# An antibody against a polar face of L-dopachrome isomerase

How do you grip a surface that is comfortable in water? Our site on L-dopachrome isomerase from Pusillibacter faecalis is rich in carboxylates, glutamines and arginines, and a binder must repay each for any water it displaces. All the structures and effects we discuss come from computational prediction of the interface, not from measurement.

Here is the target: MPHIQVNATCPIDREQEQQLIAQIGDAISLLPGMKAEYLMIRLEDDCRLFFGGTGSCAFVEIDRFGRIPEEASQALTERLSDILERVLDISRDRMYLKYTENPYWGCHGRNF

Here is the starting antibody Fv: VH: QVQLVQSGAEVKKPGASVKVSCKASGYTFTDYPIHWVRQAPGQGLEYMGWIYPLNDNTNYAQKFQGRVTMTRDTSISTVYMEVRRLRSDDTAVYYCATGPRGMSVWGQGTLVTVSS VL: DIVMTQSPSSLSASVGDRVTITCRASQNIRSFLHWYQHEPGKAPKLLIYAASKLQGGVTSRFSGSGSGTDFTLTISTLQPEDFATYYCLQRYNLPKTFGGGTKVDIK

Structure prediction before any mutation:
Amino acid sequence: MPHIQVNATCPIDREQEQQLIAQIGDAISLLPGMKAEYLMIRLEDDCRLFFGGTGSCAFVEIDRFGRIPEEASQALTERLSDILERVLDISRDRMYLKYTENPYWGCHGRNF
Amino acid sequence: QVQLVQSGAEVKKPGASVKVSCKASGYTFTDYPIHWVRQAPGQGLEYMGWIYPLNDNTNYAQKFQGRVTMTRDTSISTVYMEVRRLRSDDTAVYYCATGPRGMSVWGQGTLVTVSS
Amino acid sequence: DIVMTQSPSSLSASVGDRVTITCRASQNIRSFLHWYQHEPGKAPKLLIYAASKLQGGVTSRFSGSGSGTDFTLTISTLQPEDFATYYCLQRYNLPKTFGGGTKVDIK
């Protein structure tokens, strides 16, 4: 039921892709009841993102069916920021992470 | 501070196997894949493949598929690269490499000599 | 596999010269190309990543350019310590592949 989209200005090669998939998948368990097997990850590279300052930047969207507890969101933001800094060489100061709680989510041909 | 330390030189006969170790320190072992590259005498660098310690995923260059196996032991932050059915043209210095940007930190190299 | 063709295979140049090394990929690899320096008896050293970005701790005498299939490594003012073999590496598709190398000899 979670979906994470990473939009980065830098290119993402196949090795970095595997690192992101694995590490973001591991990180999703910080949200209560979520597992990597439920997570859909979308990676967009070479994005036209314009953000003040210099260097690569990223915009991360975290979508979940239902509630996202504040403490869990804080923990996930810290972990995702660390992952992107290590894997993509993007400064924490050049990232936005946006969380969206969704009342409807389709799966197996029906809504939860 | 990131270091990769490889096992010592090996001399093998054709048909044998060799297993080279690469011990990582100075970072979280599961954060980056470990790559293997070799250089035969008088030749260029040749990419062999990688292992990702977090989930044990591997990818081998087609030339080595079926002869090379990479494994890891997360308890001692070590990867192993094994080449089976050695031939004389497997004589090379074997390097492990890791870090951000793929291969920014390299081991010291391990000479494997295959001779009769 | 993506074939990387480097040229020249070797060159000799004097200290102070501008040296240019090229690498051509057998297919479009966007900017997924690295340049490495390799001295005999030492491990390879990353110089340029993502075609044009300078690795930390590397002198700004080195620069990279190109995208798609044609890439260039430039040494603006050759120094005695630049005696080495240089390799391009594509990381667009697996397996990663190196070019054949360019040996730079200092006259």

H: and L: mark the antibody's heavy and light chains, and unprefixed residues are the target's. Numbering is sequential along each chain. Each mutant is compared with the parent, the best design so far.

## 1. L:F32R/L:Y92Q

Where L:F32R/L:Y92Q is made, predicted affinity falls sharply. In the parent, L:Phe32 lies against Pro11, Ile12 and Asp13, while L:Tyr92 grazes Arg14. Arginine might suit that aspartate, but a flat ring probably covers the loop better. The mutant has no reliable pose, so we cannot check.

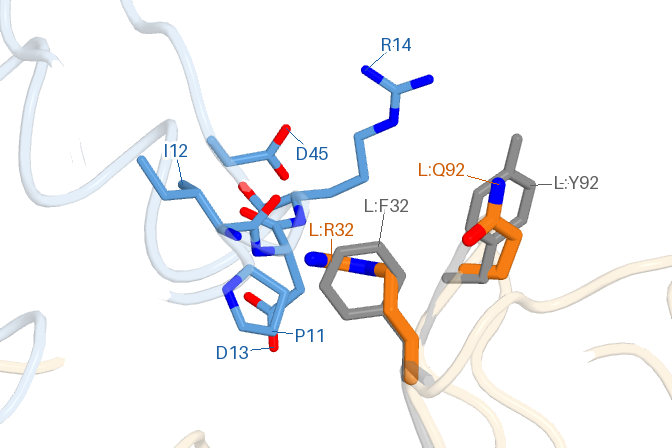
L:F32R/L:Y92Q laid onto the parent's pose near Pro11, Asp13 and Arg14, with old side chains gray, new ones orange and target residues blue. Throughout, dashed lines are the polar contacts of just the one model drawn; a bond that most other predictions lack is treated as absent in the text.

## 2. H:P100D/H:G102N

According to the prediction, H:P100D/H:G102N binds far worse than the parent. H:Pro100 has no steady target contact, and H:Gly102 only brushes Glu15. Replacing proline and glycine together could reshape the third heavy-chain loop, though the model gives no trustworthy complex to inspect.

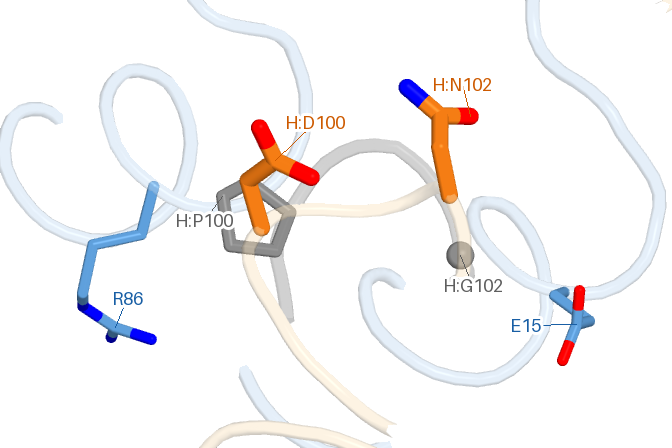
H:P100D/H:G102N, with Glu15 and Arg86.

## 3. H:G102E/L:N93Y

For H:G102E/L:N93Y, the computed call is much weaker binding. The original residues sit just within reach of Glu15 and Arg14, respectively. A new carboxylate beside Glu15 could bring both repulsion and crowding, but the pose is again uncertain, and the tyrosine may share the blame.

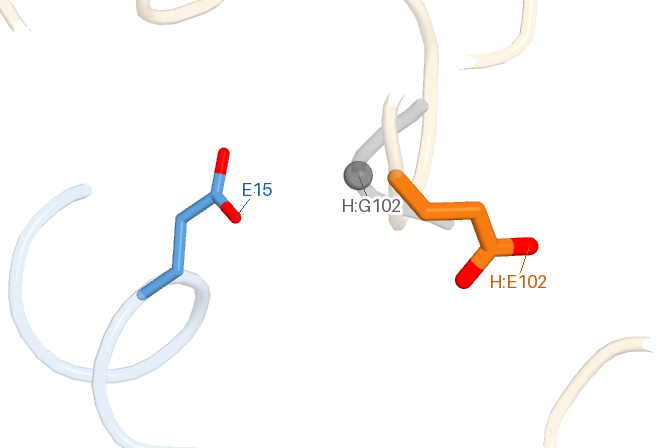
H:G102E, with Glu15.

## 4. H:D31Y/H:P33F

All told, H:D31Y/H:P33F is predicted to bind more strongly, and it becomes the parent. H:Tyr31 gives up the aspartate's salt bridge to Arg86 and backbone hydrogen bond to Gln19, but still rests against Arg86 and bonds to Gln23.

H:Phe33 extends proline's contact with Glu15 and Gln19 to Gln18. Its backbone, which now has the NH that proline lacks, hydrogen-bonds to Gln19. Long polar side chains have hydrocarbon stems, and covering these may outweigh the lost charge pair.

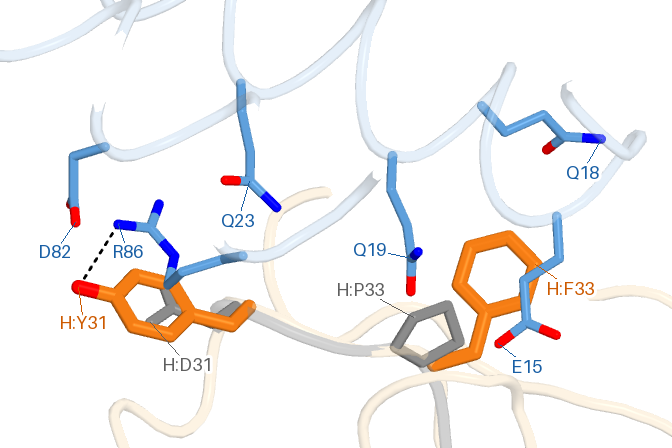
H:D31Y/H:P33F, with Glu15, Gln18, Gln19, Gln23 and Arg86.

## 5. H:F33T/L:F32Y

With H:F33T/L:F32Y, modelled affinity slips. H:Thr33 hydrogen-bonds to Glu15 and Gln19 but no longer covers Gln18 or Gln19, although H:Tyr52 picks up Gln18. L:Tyr32 bonds to the backbone of Pro11 while letting go of Ile12 and Asp13. The new hydrogen bonds apparently do not repay the lost packing.

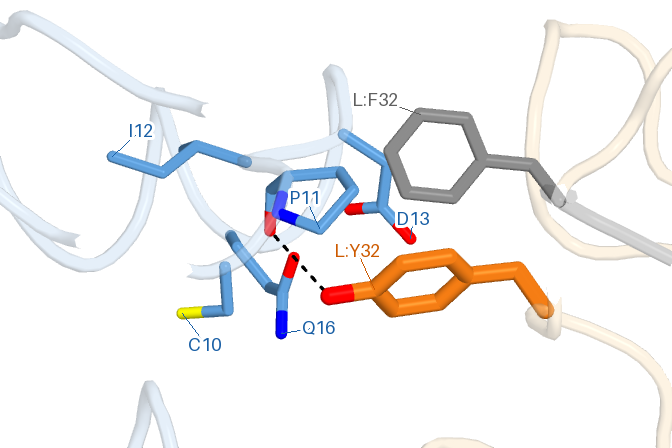
L:F32Y, with Pro11, Ile12 and Asp13.

## 6. L:F32H/L:L94D

The prediction has L:F32H/L:L94D binding better than the parent, so we carry both edits forward. Histidine keeps a ring against Pro11, Ile12 and Asp13. L:Asp94 only skims Arg14 and Gln18, whereas leucine leaned on Arg14, and L:Lys96 now nestles against Glu15. More polar residues may suit this charged edge, but the contacts do not clearly explain the gain.

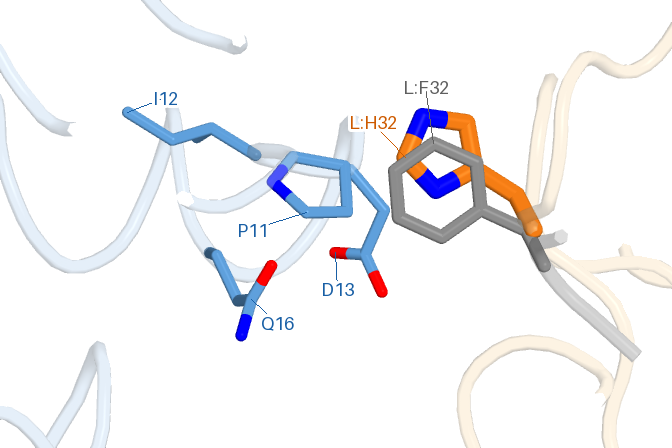
L:F32H, with Pro11, Ile12 and Asp13.

## 7. H:F33Y/H:G102R

The computed verdict on H:F33Y/H:G102R is a large loss, with no dependable pose. Tyrosine adds a hydroxyl to the ring covering Glu15, Gln18 and Gln19, and arginine offers Glu15 an opposite charge. Yet neutral, acidic and basic replacements of H:Gly102 have now all accompanied large losses, suggesting a need for space or glycine's flexibility.

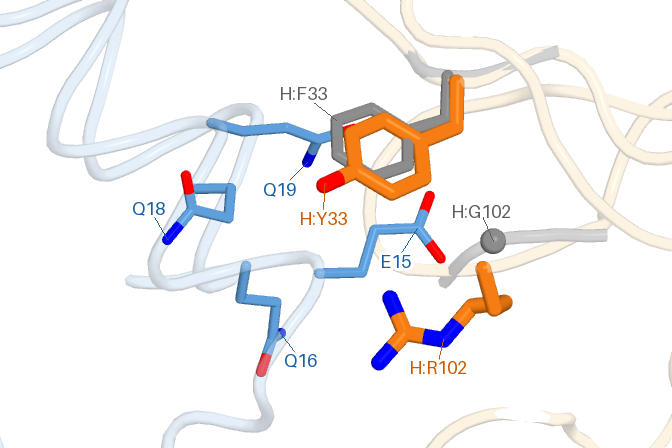
H:F33Y/H:G102R, with Glu15, Gln18 and Gln19.

## 8. H:H35K/L:R91W

Taken together, H:H35K/L:R91W is expected to bind far more weakly. H:Lys35 turns histidine's hydrogen bond to Glu15 into a salt bridge. But L:Trp91 can only lie against Asp13 and Glu15, which arginine paired with, and L:Lys96 loses its hold on Glu15. Covering carboxylates while removing their partners is probably costly.

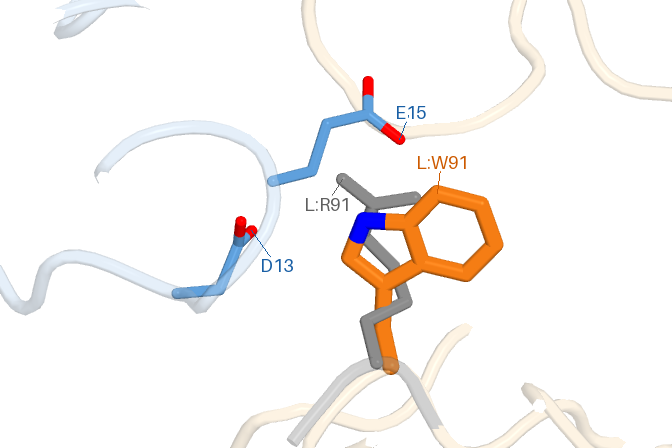
L:R91W, with Asp13 and Glu15.

## 9. H:N57K/L:Y92H

Where H:N57K/L:Y92H is made, predicted affinity climbs, giving us a new parent. Position H:57 has no steady target contact before or after, and L:His92, like tyrosine, hardly reaches Arg14. What changes is nearby: L:His32 hydrogen-bonds to the backbone of Ile12, and L:Arg91 settles against Asp13. The benefit may therefore be indirect.

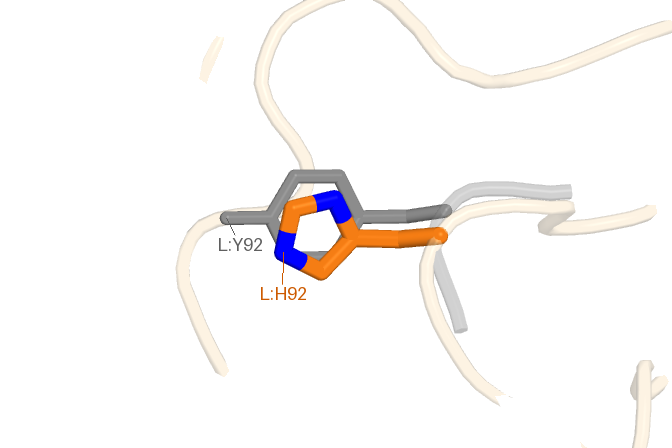
L:Y92H, with no target residue close enough to draw.

## 10. H:Y52F/L:S31N

According to the prediction, H:Y52F/L:S31N binds much worse than the parent. H:Phe52 still covers Gln19 and Ala22, but without the hydroxyl, the hydrogen bond to Gln23 is gone. L:Asn31 presses closer to Pro11 than serine does, while L:His32 loses Ile12 and L:Arg91 loosens against Asp13. Either chain's losses could be responsible.

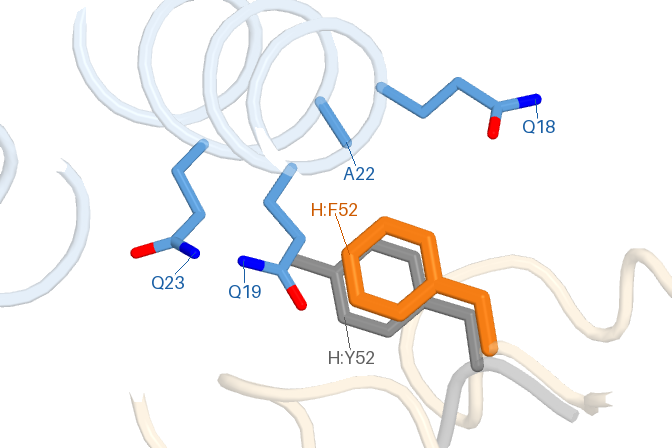
H:Y52F, with Gln19, Ala22 and Gln23.

## 11. H:N55W/L:K96R

For H:N55W/L:K96R, the model calls a steep drop in binding. Tryptophan reaches Ile21 and Ala22, where asparagine only grazed Ala22, and L:Asn93 gains a hydrogen bond to Arg14. However, H:Tyr52 and H:Leu54 both lose Gln23, and L:His32 loosens against Ile12. L:Arg96 keeps the Glu15 salt bridge but not lysine's snug fit. The added bulk seems to displace useful contacts.

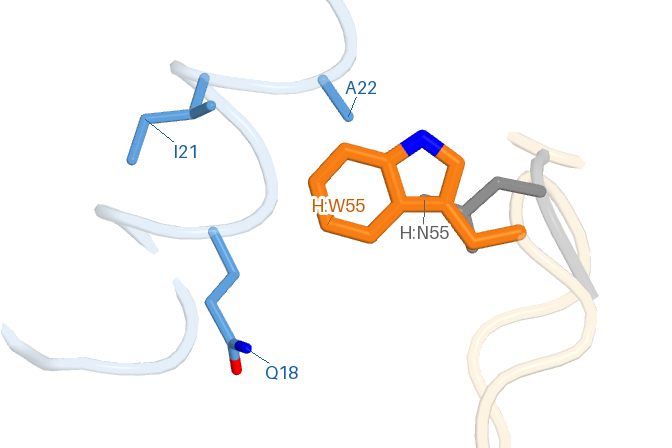
H:N55W, with Gln18, Ile21 and Ala22.

## 12. H:F33I/L:P95I

On balance, H:F33I/L:P95I is predicted to bind about as well as the parent, which we keep. H:Ile33 reproduces phenylalanine's contacts, including the backbone bond to Gln19, so hydrophobic bulk may matter more here than aromaticity. Position L:95 stays away from the target. L:His32 loses Ile12 and L:Arg91 loosens against Asp13, with no evident net cost.

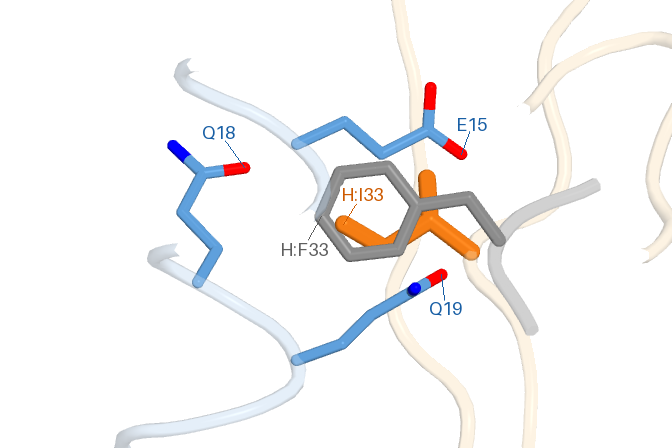
H:F33I, with Glu15, Gln18 and Gln19.

## 13. H:Y31Q/H:G102D

With H:Y31Q/H:G102D, modelled affinity plunges. Glutamine removes the ring resting on Arg86, and aspartate brings a negative charge near Glu15. As with every replacement of H:Gly102, no credible pose emerges. That makes losing the glycine the likelier culprit, although it is never changed alone.

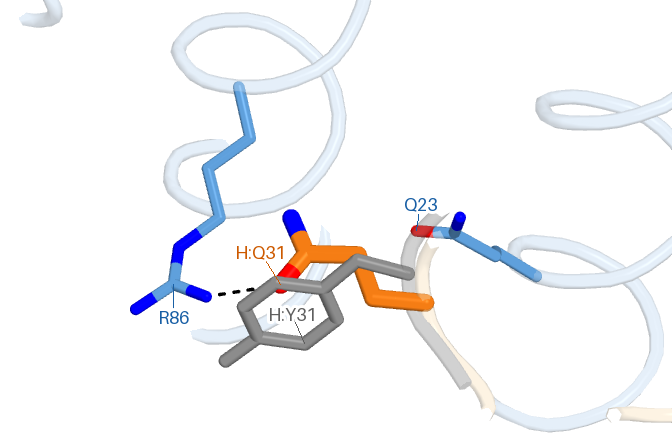
H:Y31Q, with Gln23 and Arg86.

## 14. H:Y31D/H:F33P

The prediction puts H:Y31D/H:F33P far below the parent. This restores the starting residues, and H:Asp31 regains its Arg86 salt bridge and Gln19 backbone bond. H:Pro33 gives up Gln18 and its own bond to Gln19, while L:His32 loses Ile12. The aromatic pair is thus favored in this background too, though we cannot divide the credit.

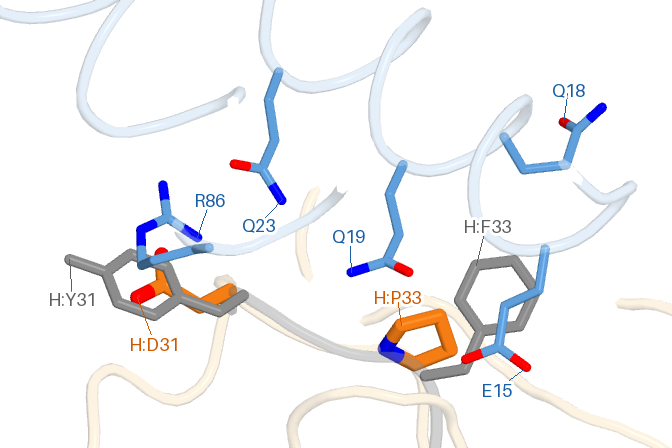
H:Y31D/H:F33P, with Glu15, Gln18, Gln19, Gln23 and Arg86.

## 15. H:P100Q/H:S104N

For H:P100Q/H:S104N, the computed call is stronger binding, and this mutant becomes the parent. Where proline just brushed Arg86, H:Gln100 hydrogen-bonds to the backbones of Glu85 and Arg86 and lies against Arg86 and Asp89. An amide suits the exposed carbonyls typical of a helix end.

H:Tyr32 also engages Arg86 and H:Arg101 closes on Asp89, although L:His32 eases away from Ile12. Position H:104 makes no steady contact either way, so glutamine is the more plausible contributor.

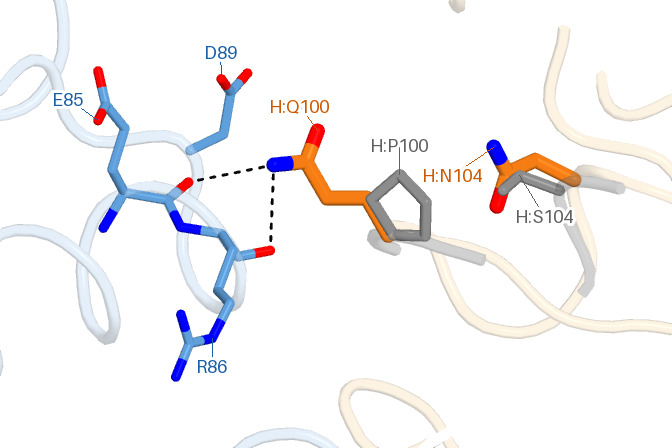
H:P100Q/H:S104N, with Glu85, Arg86 and Asp89.

## 16. H:Y52H/L:K96H

All told, H:Y52H/L:K96H is predicted to bind far more weakly. The shorter H:His52 loses Gln19 and Gln23 and scarcely reaches Ala22. L:His96 offers Glu15 a hydrogen bond in place of a salt bridge. H:Tyr32 also releases Arg86, and H:Phe33 loses its Gln19 bond. New contacts from H:Leu54 to Asp26 and L:Arg91 to Arg14 apparently cannot compensate.

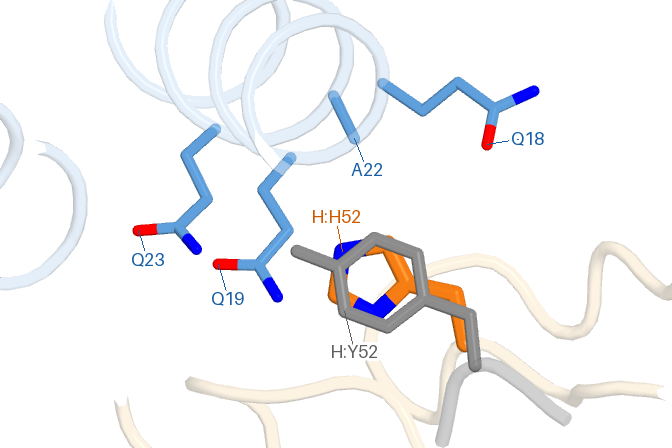
H:Y52H, with Gln19, Ala22 and Gln23.

## What this target asks of a binder

The best design is mutant 15, carrying H:D31Y/H:P33F/H:N57K/H:P100Q/H:S104N and L:F32H/L:Y92H/L:L94D. It has a confidently modelled interface and is predicted to bind far better than the start.

Here is its sequence: VH: QVQLVQSGAEVKKPGASVKVSCKASGYTFTYYFIHWVRQAPGQGLEYMGWIYPLNDKTNYAQKFQGRVTMTRDTSISTVYMEVRRLRSDDTAVYYCATGQRGMNVWGQGTLVTVSS VL: DIVMTQSPSSLSASVGDRVTITCRASQNIRSHLHWYQHEPGKAPKLLIYAASKLQGGVTSRFSGSGSGTDFTLTISTLQPEDFATYYCLQRHNDPKTFGGGTKVDIK

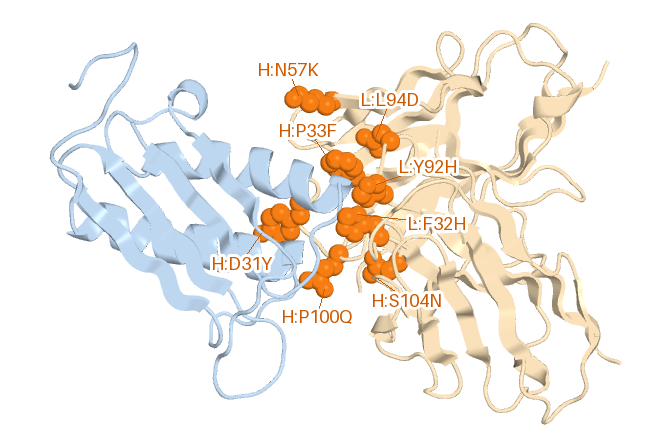
The final complex, with the target pale blue, the binder pale orange and side chains that differ from the start as orange spheres.

The predictions favor positive partners for the target's acids: L:Arg91 and L:Lys96 around Asp13 and Glu15, supported by a hydrogen bond from H:His35. L:Arg30 at Asp45 and Asp46, and H:Arg101 at Asp89, fit this picture but are never varied.

Along the helix from Glu15 to Gln23, they favor a hydrophobic side chain at H:33, phenylalanine or isoleucine, and tyrosine at H:52 to combine coverage with a bond to Gln23. Around Arg86, they favor tyrosine at H:31 and glutamine at H:100, with histidine at L:32 against the Ile12 loop.

They disfavor replacing H:Gly102, stripping charged partners from Glu15, and adding bulk that disturbs the hold on Gln23. Because the edits come in pairs, each of these single-position preferences remains an inference.